Designing a nanobody against 4a-hydroxytetrahydrobiopterin dehydratase

The target is 4a-hydroxytetrahydrobiopterin dehydratase from Alphaproteobacteria: MNEKLLSYFLENNWEVRSDNKTALKVFKFKDFKCAFSWMILLAFVSENQNHHPEWKNVYNKIEVTLTTHDLGMLSERDVNLAKEMDKEFEKYIQKV

The starting binder is a nanobody of 117 residues: QVQLQESGGGLVQPGGSLRLSCAASGFTFSTLILRWYRQAPGEEREFVAFISTGGRYTNYADSVKGRFTISRDNGKNTLYLQMNSLKPEDTAVYFCVATTQNNDVSWGQGTQVTVSS

Predicted starting complex, target first:
């Protein structure tokens, strides 16, 4: 139930904030081009799911905040978008 | 930081099986997101499999679904990849990859898997 929603975020390095109202994750890329191309991909995904993130891009980093505004809290829609964001990020994992 | 050591690679015939292991140290294992990547000669690194910190969530590249199984034993600080029904196109260096809760990424040195007659 609520625990199942939380388990996805907690096991996948999303920070749950504000009494389970929002989930935040920072995605780090090699450079701006990689970050922005991932963001463009996820913009299309977000539109297809009819669910959109709050997000900020600074050079090679994208901060994403997810919540379901209608509810003022996290929902399965946030998990579904987070899963796609995490899945597409696999193409961008960098060797340090 | 995280230190990763792969093992279990080798030469195997088509249709055979191998089990790769990756031992992790230098970080609390249960907090790591873990992945397998592979790289064939002349090709870019390719995602193979993913497992979440608690092991509840897994994902696979389409090319290995149904043949490979990722797992982790947080009590032994070890990540596994069970590879069944191996094909020549699975020939590659396989890398263990860890992501910390700070989103720092560490790669192992890799283990060679060769599928050949």
């Amino acid at each position: 139930m609520n625990e199942k929603l939380l388990s996805y975020f907690l096991e996948n390095n999303w920070e749950v904030r504000s009494d389970n109202k929002t989930a935040l994750k920072v995605f780090k890329f090699k450079d701006f081009k990689c970050a922005f191309s991932w963001m463009i991909l996820l913009a299309f995904v977000s539109e297809n799911q009819n669910h959109h993130p709050e997000w900020k891009n600074v050079y090679n980093k994208i901060e994403v905040t997810l919540t379901t505004h209608d509810l003022g809290m996290l929902s399965e829609r946030d998990v579904n978008l987070a899963k796609e964001m995490d899945k597409e990020f696999e193409k961008y994992i960098q060797k340090v | 930081q995280v230190q990763l050591q792969e093992s279990g690679g080798g030469l195997v015939q088509p249709g055979g099986s191998l089990r790769l292991s990756c031992a992790a140290s230098g970080f609390t294992f249960s907090t790591l997101i873990l992945r397998w990547y592979r790289q064939a000669p002349g090709e870019e690194r390719e995602f193979v499999a993913f497992i979440s910190t608690g092991g509840r969530y897994t994902n696979y590249a389409d090319s290995v679904k149904g043949r490979f199984t990722i797992s982790r034993d947080n009590g032994k600080n070890t990540l596994y990849l069970q590879m069944n029904s191996l094909k020549p196109e699975d020939t590659a260096v396989y890398f263990c990859v860890a992501t910390t809760q700070n989103n720092d990424v560490s790669w192992g040195q890799g283990t060679q898997v060769t599928v050949s007659s």

Numbering runs sequentially along each chain, without an antibody scheme. The site spans a target helix bearing S7, Y8 and E11, a loop with N12 and N13, a strand from L24 to K28, and a stretch from F89 to K95. At the start, the binder's CDR2 loop gathers around target E11, while binder R35, Y37 and F47 meet target E90.

Every structure and binding effect here is a prediction model's plausible guess, and none is measured. Each candidate is made from the best design so far, the parent, and compared with it.

We begin with F50M and Y57I. Binder F50 grazes target N12 and E90, while Y57 lies against S7, Y8 and E11, hydrogen bonding to S7 and the Y8 backbone. Which binds more strongly, candidate or parent?

Prediction: The parent. I57 still meets target Y8 and E11 but loses S7 and the hydrogen bonds, while M50 remains a glancing contact. Isoleucine may cover this helix less well than an aromatic ring.

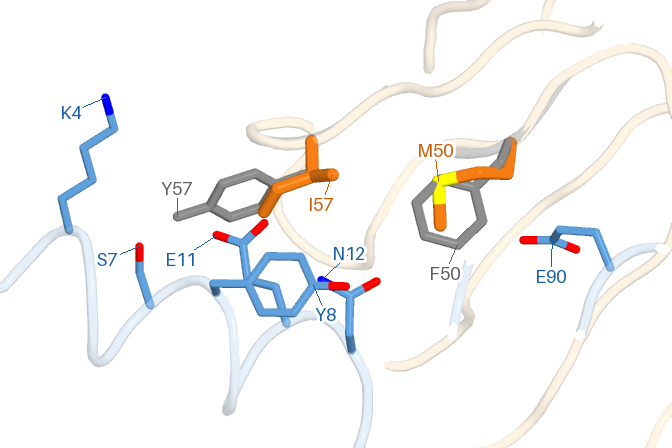
Y57I and F50M, with old side chains gray, new ones orange, and target residues including S7, Y8, E11 and E90 blue. Each close-up shows one of several predicted models, with close polar atoms joined by dashes; some don't hold up in repeat predictions, and the text doesn't count them.

Binder G54 bonds through its backbone to target E11, and T99 brushes target N13. With G54N and T99E, does the nanobody bind less or more avidly?

Prediction: Far less avidly. No reliable pose emerges, so contacts cannot tell us which substitution is responsible.

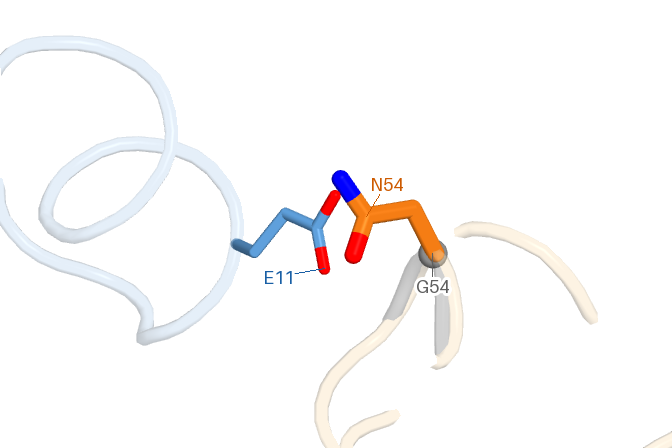
G54N beside target E11, overlaid on the parent's pose.

Take F50E and D104E. Binder F50 sits at the edge of target N12 and E90, and D104 has no steady partner. Is the pair positive, negative or null for affinity?

Prediction: Strongly negative, most likely. The binder's placement becomes uncertain. One possible reason is that a carboxylate at position 50 repels target E90.

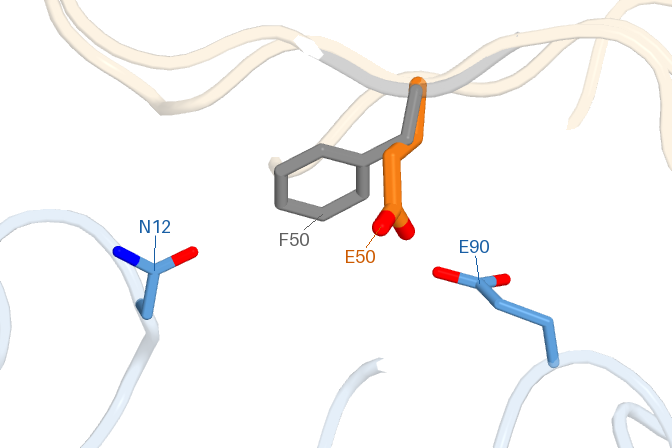
F50E near target N12 and E90, overlaid on the parent's pose.

Now consider F50I, T53D and V97I. Binder T53 rests on target E11 and hydrogen bonds to its backbone, whereas F50 touches the target lightly and V97 has no lasting contact. How does this rank against the parent?

Prediction: The parent is far stronger, and the candidate finds no convincing pose. Losing threonine's close fit against E11 may matter, though three substitutions arrive together.

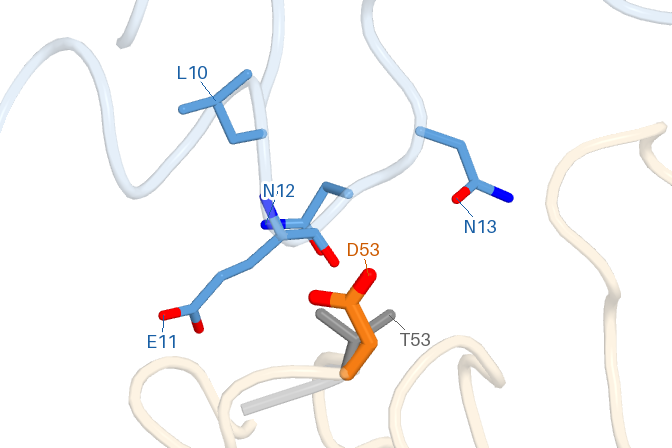
T53D with target L10, E11, N12 and N13.

Binder R35 lies against target E90 and I93 and forms a salt bridge with E90, while T53 holds target E11. Would R35W with T53R bind less or more avidly?

Prediction: Much less avidly. W35 keeps both neighbours but cannot form the salt bridge, and R53 keeps the backbone pairing with E11 but drops threonine's additional hydrogen bond. These losses probably outweigh a new bond from binder N59 to target E90.

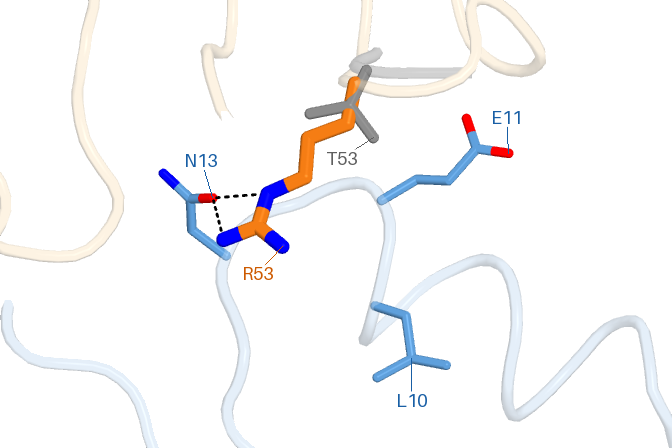
T53R with target L10, E11 and N13.

How would you rate F50Y with G54K? Binder F50 only skims target N12 and E90, and G54 offers target E11 just a backbone hydrogen bond.

Prediction: Positive for affinity, most likely, and this candidate becomes the parent. Y50, with its added hydroxyl, hydrogen bonds to target N12. K54 keeps the backbone bond and, along with binder R56, settles against E11, although binder G55 loses its bond there. Both the hydroxyl and the extra positive charge near a glutamate could help.

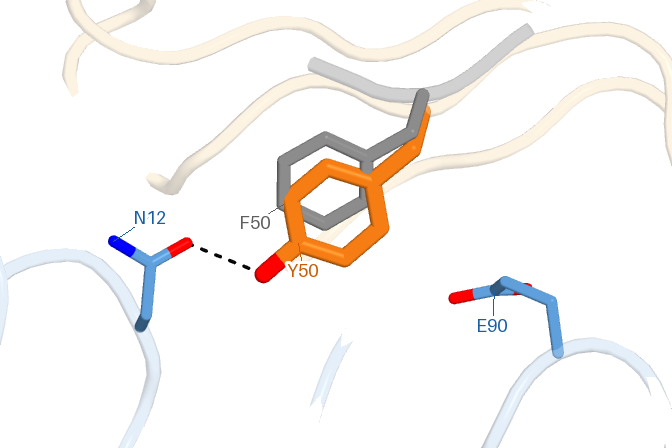
F50Y with target N12 and E90.

In this parent, binder Y57 covers target S7, Y8 and E11, bonding to S7 and the backbones of K4 and Y8. Binder N103 bonds to the backbone of target V26. Which is stronger, the parent or a candidate with Y57W and N103W?

Prediction: The parent, by a wide margin. The candidate cannot be placed with confidence, leaving the role of either tryptophan unexplained.

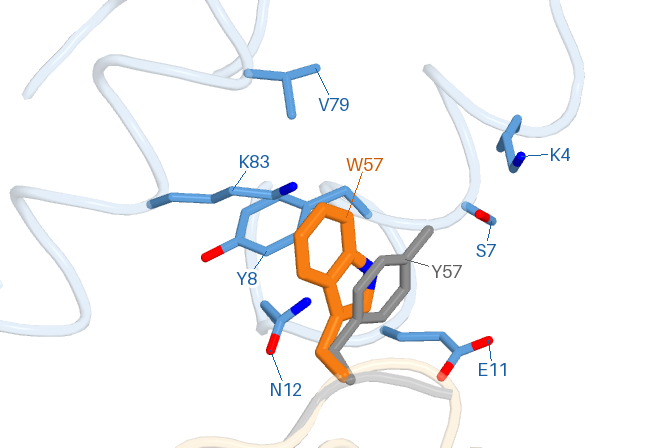
Y57W near target K4, S7, Y8 and E11, overlaid on the parent's pose.

Suppose N103W comes with T100D. Binder T100 bonds through its backbone to target N13, and N103 reaches target V26. Less avid binding, or more?

Prediction: Far less avid. Again there is no dependable pose from which to read a cause.

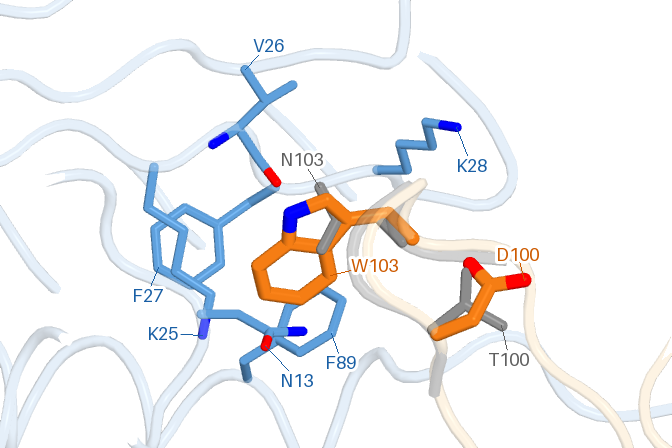
N103W and T100D near target N13, K25, V26 and K28, overlaid on the parent's pose.

Next, Y57W comes with V105Y. Binder Y57 both covers and hydrogen bonds to the target helix, and V105 leans on target I93. Positive, negative or null?

Prediction: Null, most likely, so the parent stays. W57 covers target S7, Y8 and E11 without tyrosine's hydrogen bonds, and Y105 still meets I93. Binder R56 and N103 each lose a bond, perhaps offset by new contacts from binder R45 to target K95 and binder Y50 to target E90.

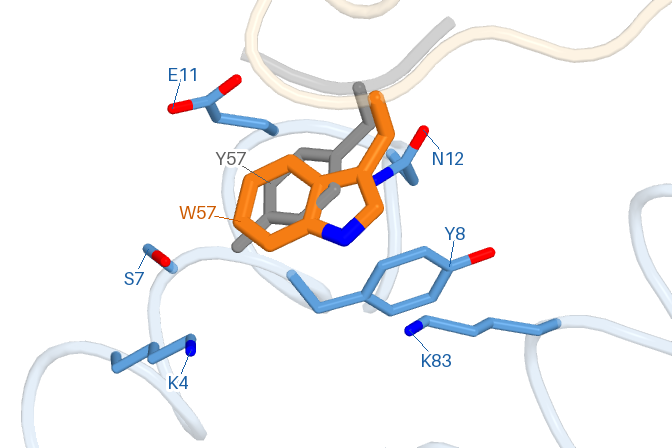
Y57W with target S7, Y8, E11 and K83.

Binder I33 sits against target N12 and N13, and N103 bonds to the target V26 backbone. Where does I33T with N103W rank against the parent?

Prediction: The candidate appears stronger and becomes the parent. T33 keeps both neighbours and adds a hydrogen bond to N13. W103 bonds to the N13 backbone and spreads across target L24, K25 and V26. A small polar residue plausibly suits the asparagines, and a broad ring the strand, enough to outweigh several lost CDR2 bonds to E11. Neither substitution can claim the gain alone.

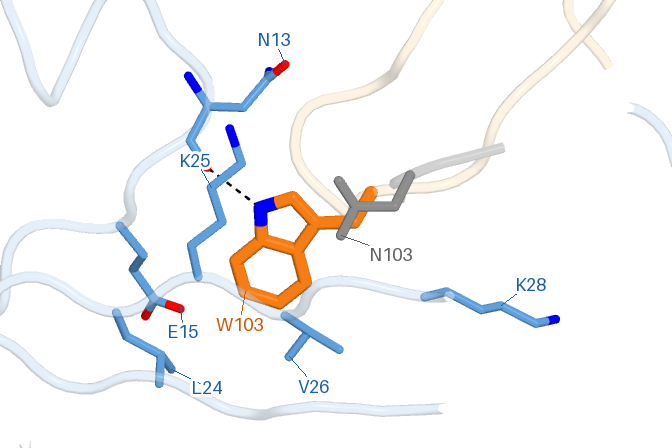
N103W with target N13, L24, K25 and V26.

Binder Y50 now touches and hydrogen bonds to target N12, while Y57 bonds to target S7 and Y8. Does Y50F with Y57W bind less or more avidly?

Prediction: Far less avidly, with no trustworthy pose. Both hydroxyls disappear. Since Y57W is tolerated in one earlier candidate, the lost bond to N12 is a reasonable suspect, though unproven.

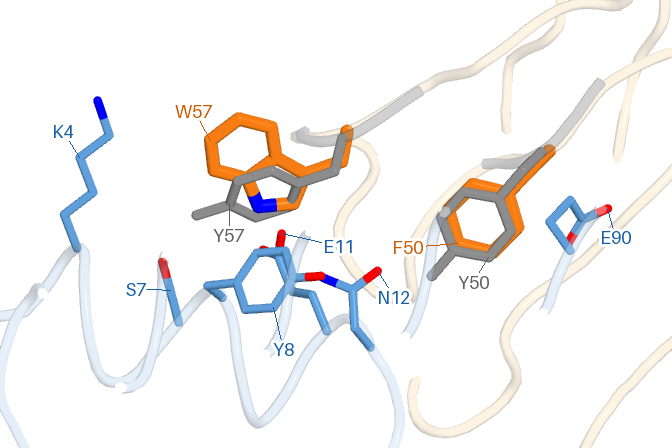
Y57W and Y50F with target S7, Y8, E11, N12 and E90.

Binder T31 has no steady contact, and T99 just reaches target N13. How do you rate T31R with T99R for affinity?

Prediction: Strongly negative, most likely. R31 only grazes N13. R99 reaches target F89 and bonds to the V26 backbone, but brings its positive charge close to target K25, and binder T100 loses its bond to N13. Repulsion and a disturbed CDR3 may cost more than the new contacts return.

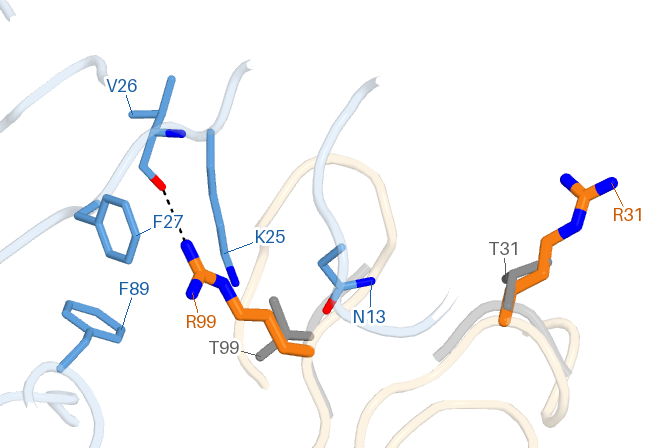
T99R and T31R with target N13, K25, V26 and F89.

Consider K54Y, R56K and Q101L. Binder K54 and R56 flank target E11, R56 with a salt bridge, and Q101 brushes target N13. Which binds more strongly, candidate or parent?

Prediction: The parent, by far. The candidate has no settled pose. Weaker charge pairing around E11 is one possible cause.

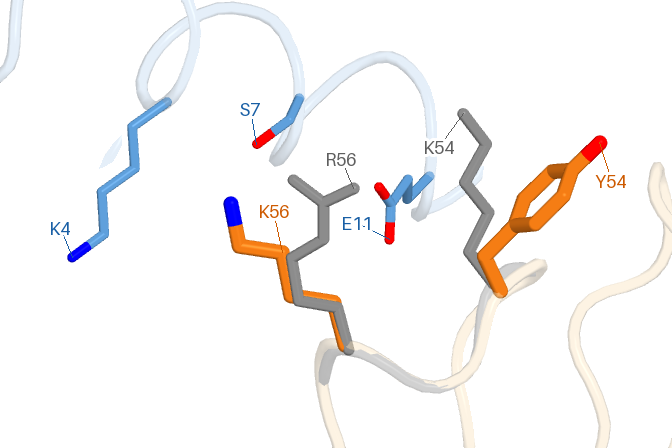
R56K and K54Y near target K4, S7 and E11, overlaid on the parent's pose.

What about Y50S with W103M? Binder Y50 bonds to target N12, and W103 covers the target strand while bonding to N13. Less avid, or more?

Prediction: About equally avid, and the parent stays. S50 merely skims target E90, while M103 lies among target N13, K25, K28 and F89. Binder T33 and T100 lose contacts with the asparagine loop, but K54 and R56 regain backbone bonds to E11, which may compensate. The bond from position 50 to N12 thus seems dispensable in some settings.

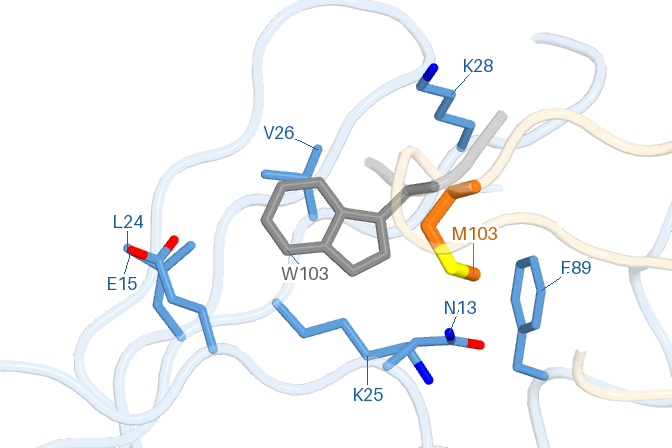
W103M with target N13, K25, K28 and F89.

Binder S52 nestles against target E11, and T99 lightly touches target N13. Is S52L with T99N positive, negative or null?

Prediction: Strongly negative, most likely, with no clear placement. Leucine may be too bulky where CDR2 wraps E11, but T99N could also contribute.

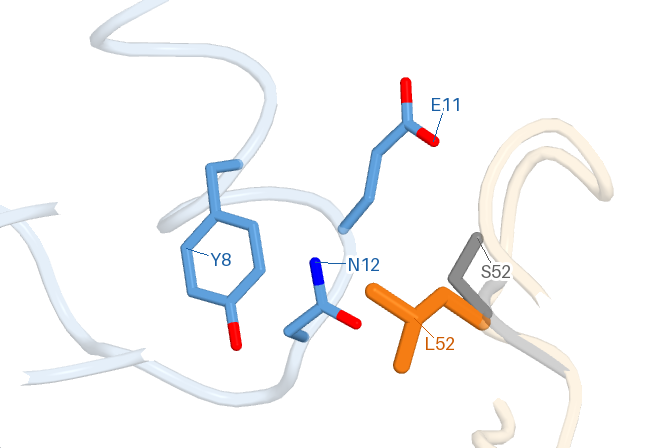
S52L near target Y8, E11 and N12, overlaid on the parent's pose.

Now take R56K, Y57T and W103A. Binder R56 pairs with target E11, Y57 covers the target helix, and W103 covers target L24 to V26. How does the candidate rank?

Prediction: The parent binds much more strongly. K56 preserves the salt bridge, but T57 scarcely reaches the helix, and A103 meets only target K28. Removing two broad aromatic surfaces is the likely cost.

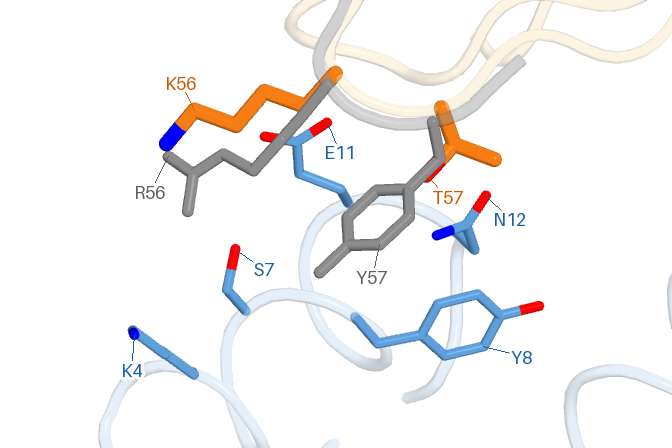
Y57T and R56K with target S7, Y8, E11 and N12.

Binder Y57 covers and bonds to the target helix, T100 bonds through its backbone to target N13, and V105 now only brushes target I93. With Y57W, T100D and V105Y, is binding less or more avid?

Prediction: More avid, and all three are carried forward. W57 lies over target S7, Y8 and E11, Y105 rests on target F89 and I93, and D100 only grazes N13. Binder Y37, T53 and N102 gain hydrogen bonds to target E90, E11 and K28, respectively. Wider nonpolar contact and these bonds may repay the bonds lost at positions 57 and 100.

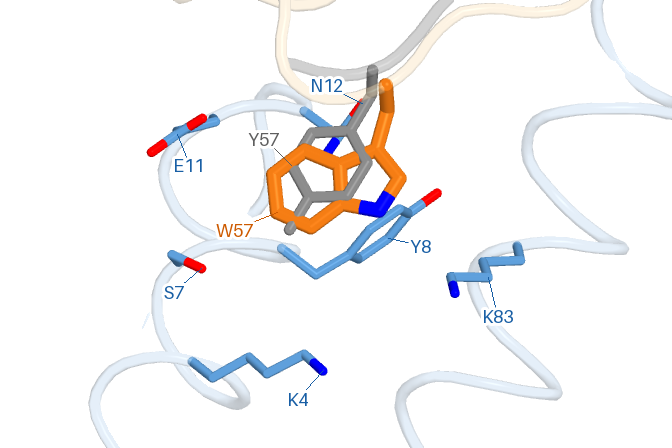
Y57W with target K4, S7, Y8 and E11.

Binder R56 forms a salt bridge with target E11, W57 covers the helix, and Y105 meets target F89 and I93. How do you rate R56K, W57R and Y105M together?

Prediction: Strongly negative for affinity, most likely, so the parent stays. No reliable pose is found. Lysine can keep the salt bridge, as we have seen, so suspicion falls more on the loss of the two rings.

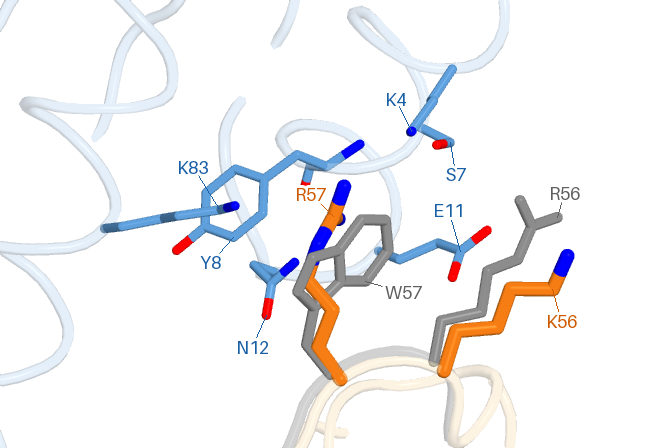
W57R and R56K near target S7, Y8, E11 and K83, overlaid on the parent's pose.

The best design carries I33T, F50Y, G54K, Y57W, T100D, N103W and V105Y. Its interface is confidently modelled, and it is predicted to bind far better than the start: QVQLQESGGGLVQPGGSLRLSCAASGFTFSTLTLRWYRQAPGEEREFVAYISTKGRWTNYADSVKGRFTISRDNGKNTLYLQMNSLKPEDTAVYFCVATDQNWDYSWGQGTQVTVSS

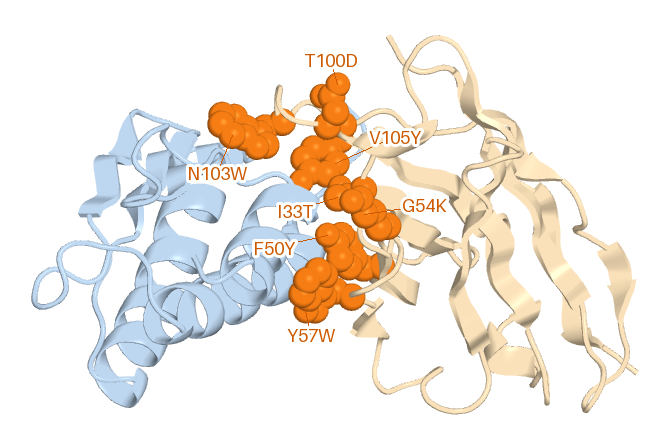
The whole final complex, with the target pale blue, the binder pale orange and side chains that differ from the start as orange spheres.

What, then, does this target want? Around target E11, the predictions favor small polar residues at binder positions 52 and 53, with positive side chains at 54 and 56. At target E90, they favor keeping the salt bridge from binder R35, supported by Y37 and F47. Target N12 and N13 appear to suit hydrogen bonding partners such as binder Y50 and T33.

Around these polar contacts, the predictions favor broad side chains: binder W57 on the target helix, W103 on the strand, and Y105 over F89 and I93. Tyrosine also serves at 57, and methionine at 103 holds level when paired with serine at 50.

They disfavor candidates that remove the ring at binder position 57, add bulk at 52, replace T53, or bring an acid near target E90 or an arginine near target K25. Every candidate that replaces binder T99 also fares badly. Because substitutions always arrive in groups, these preferences remain inferences, and context matters: Y57W, T100D and N103W each appear in candidates predicted to be far worse, yet all three sit together in the best design.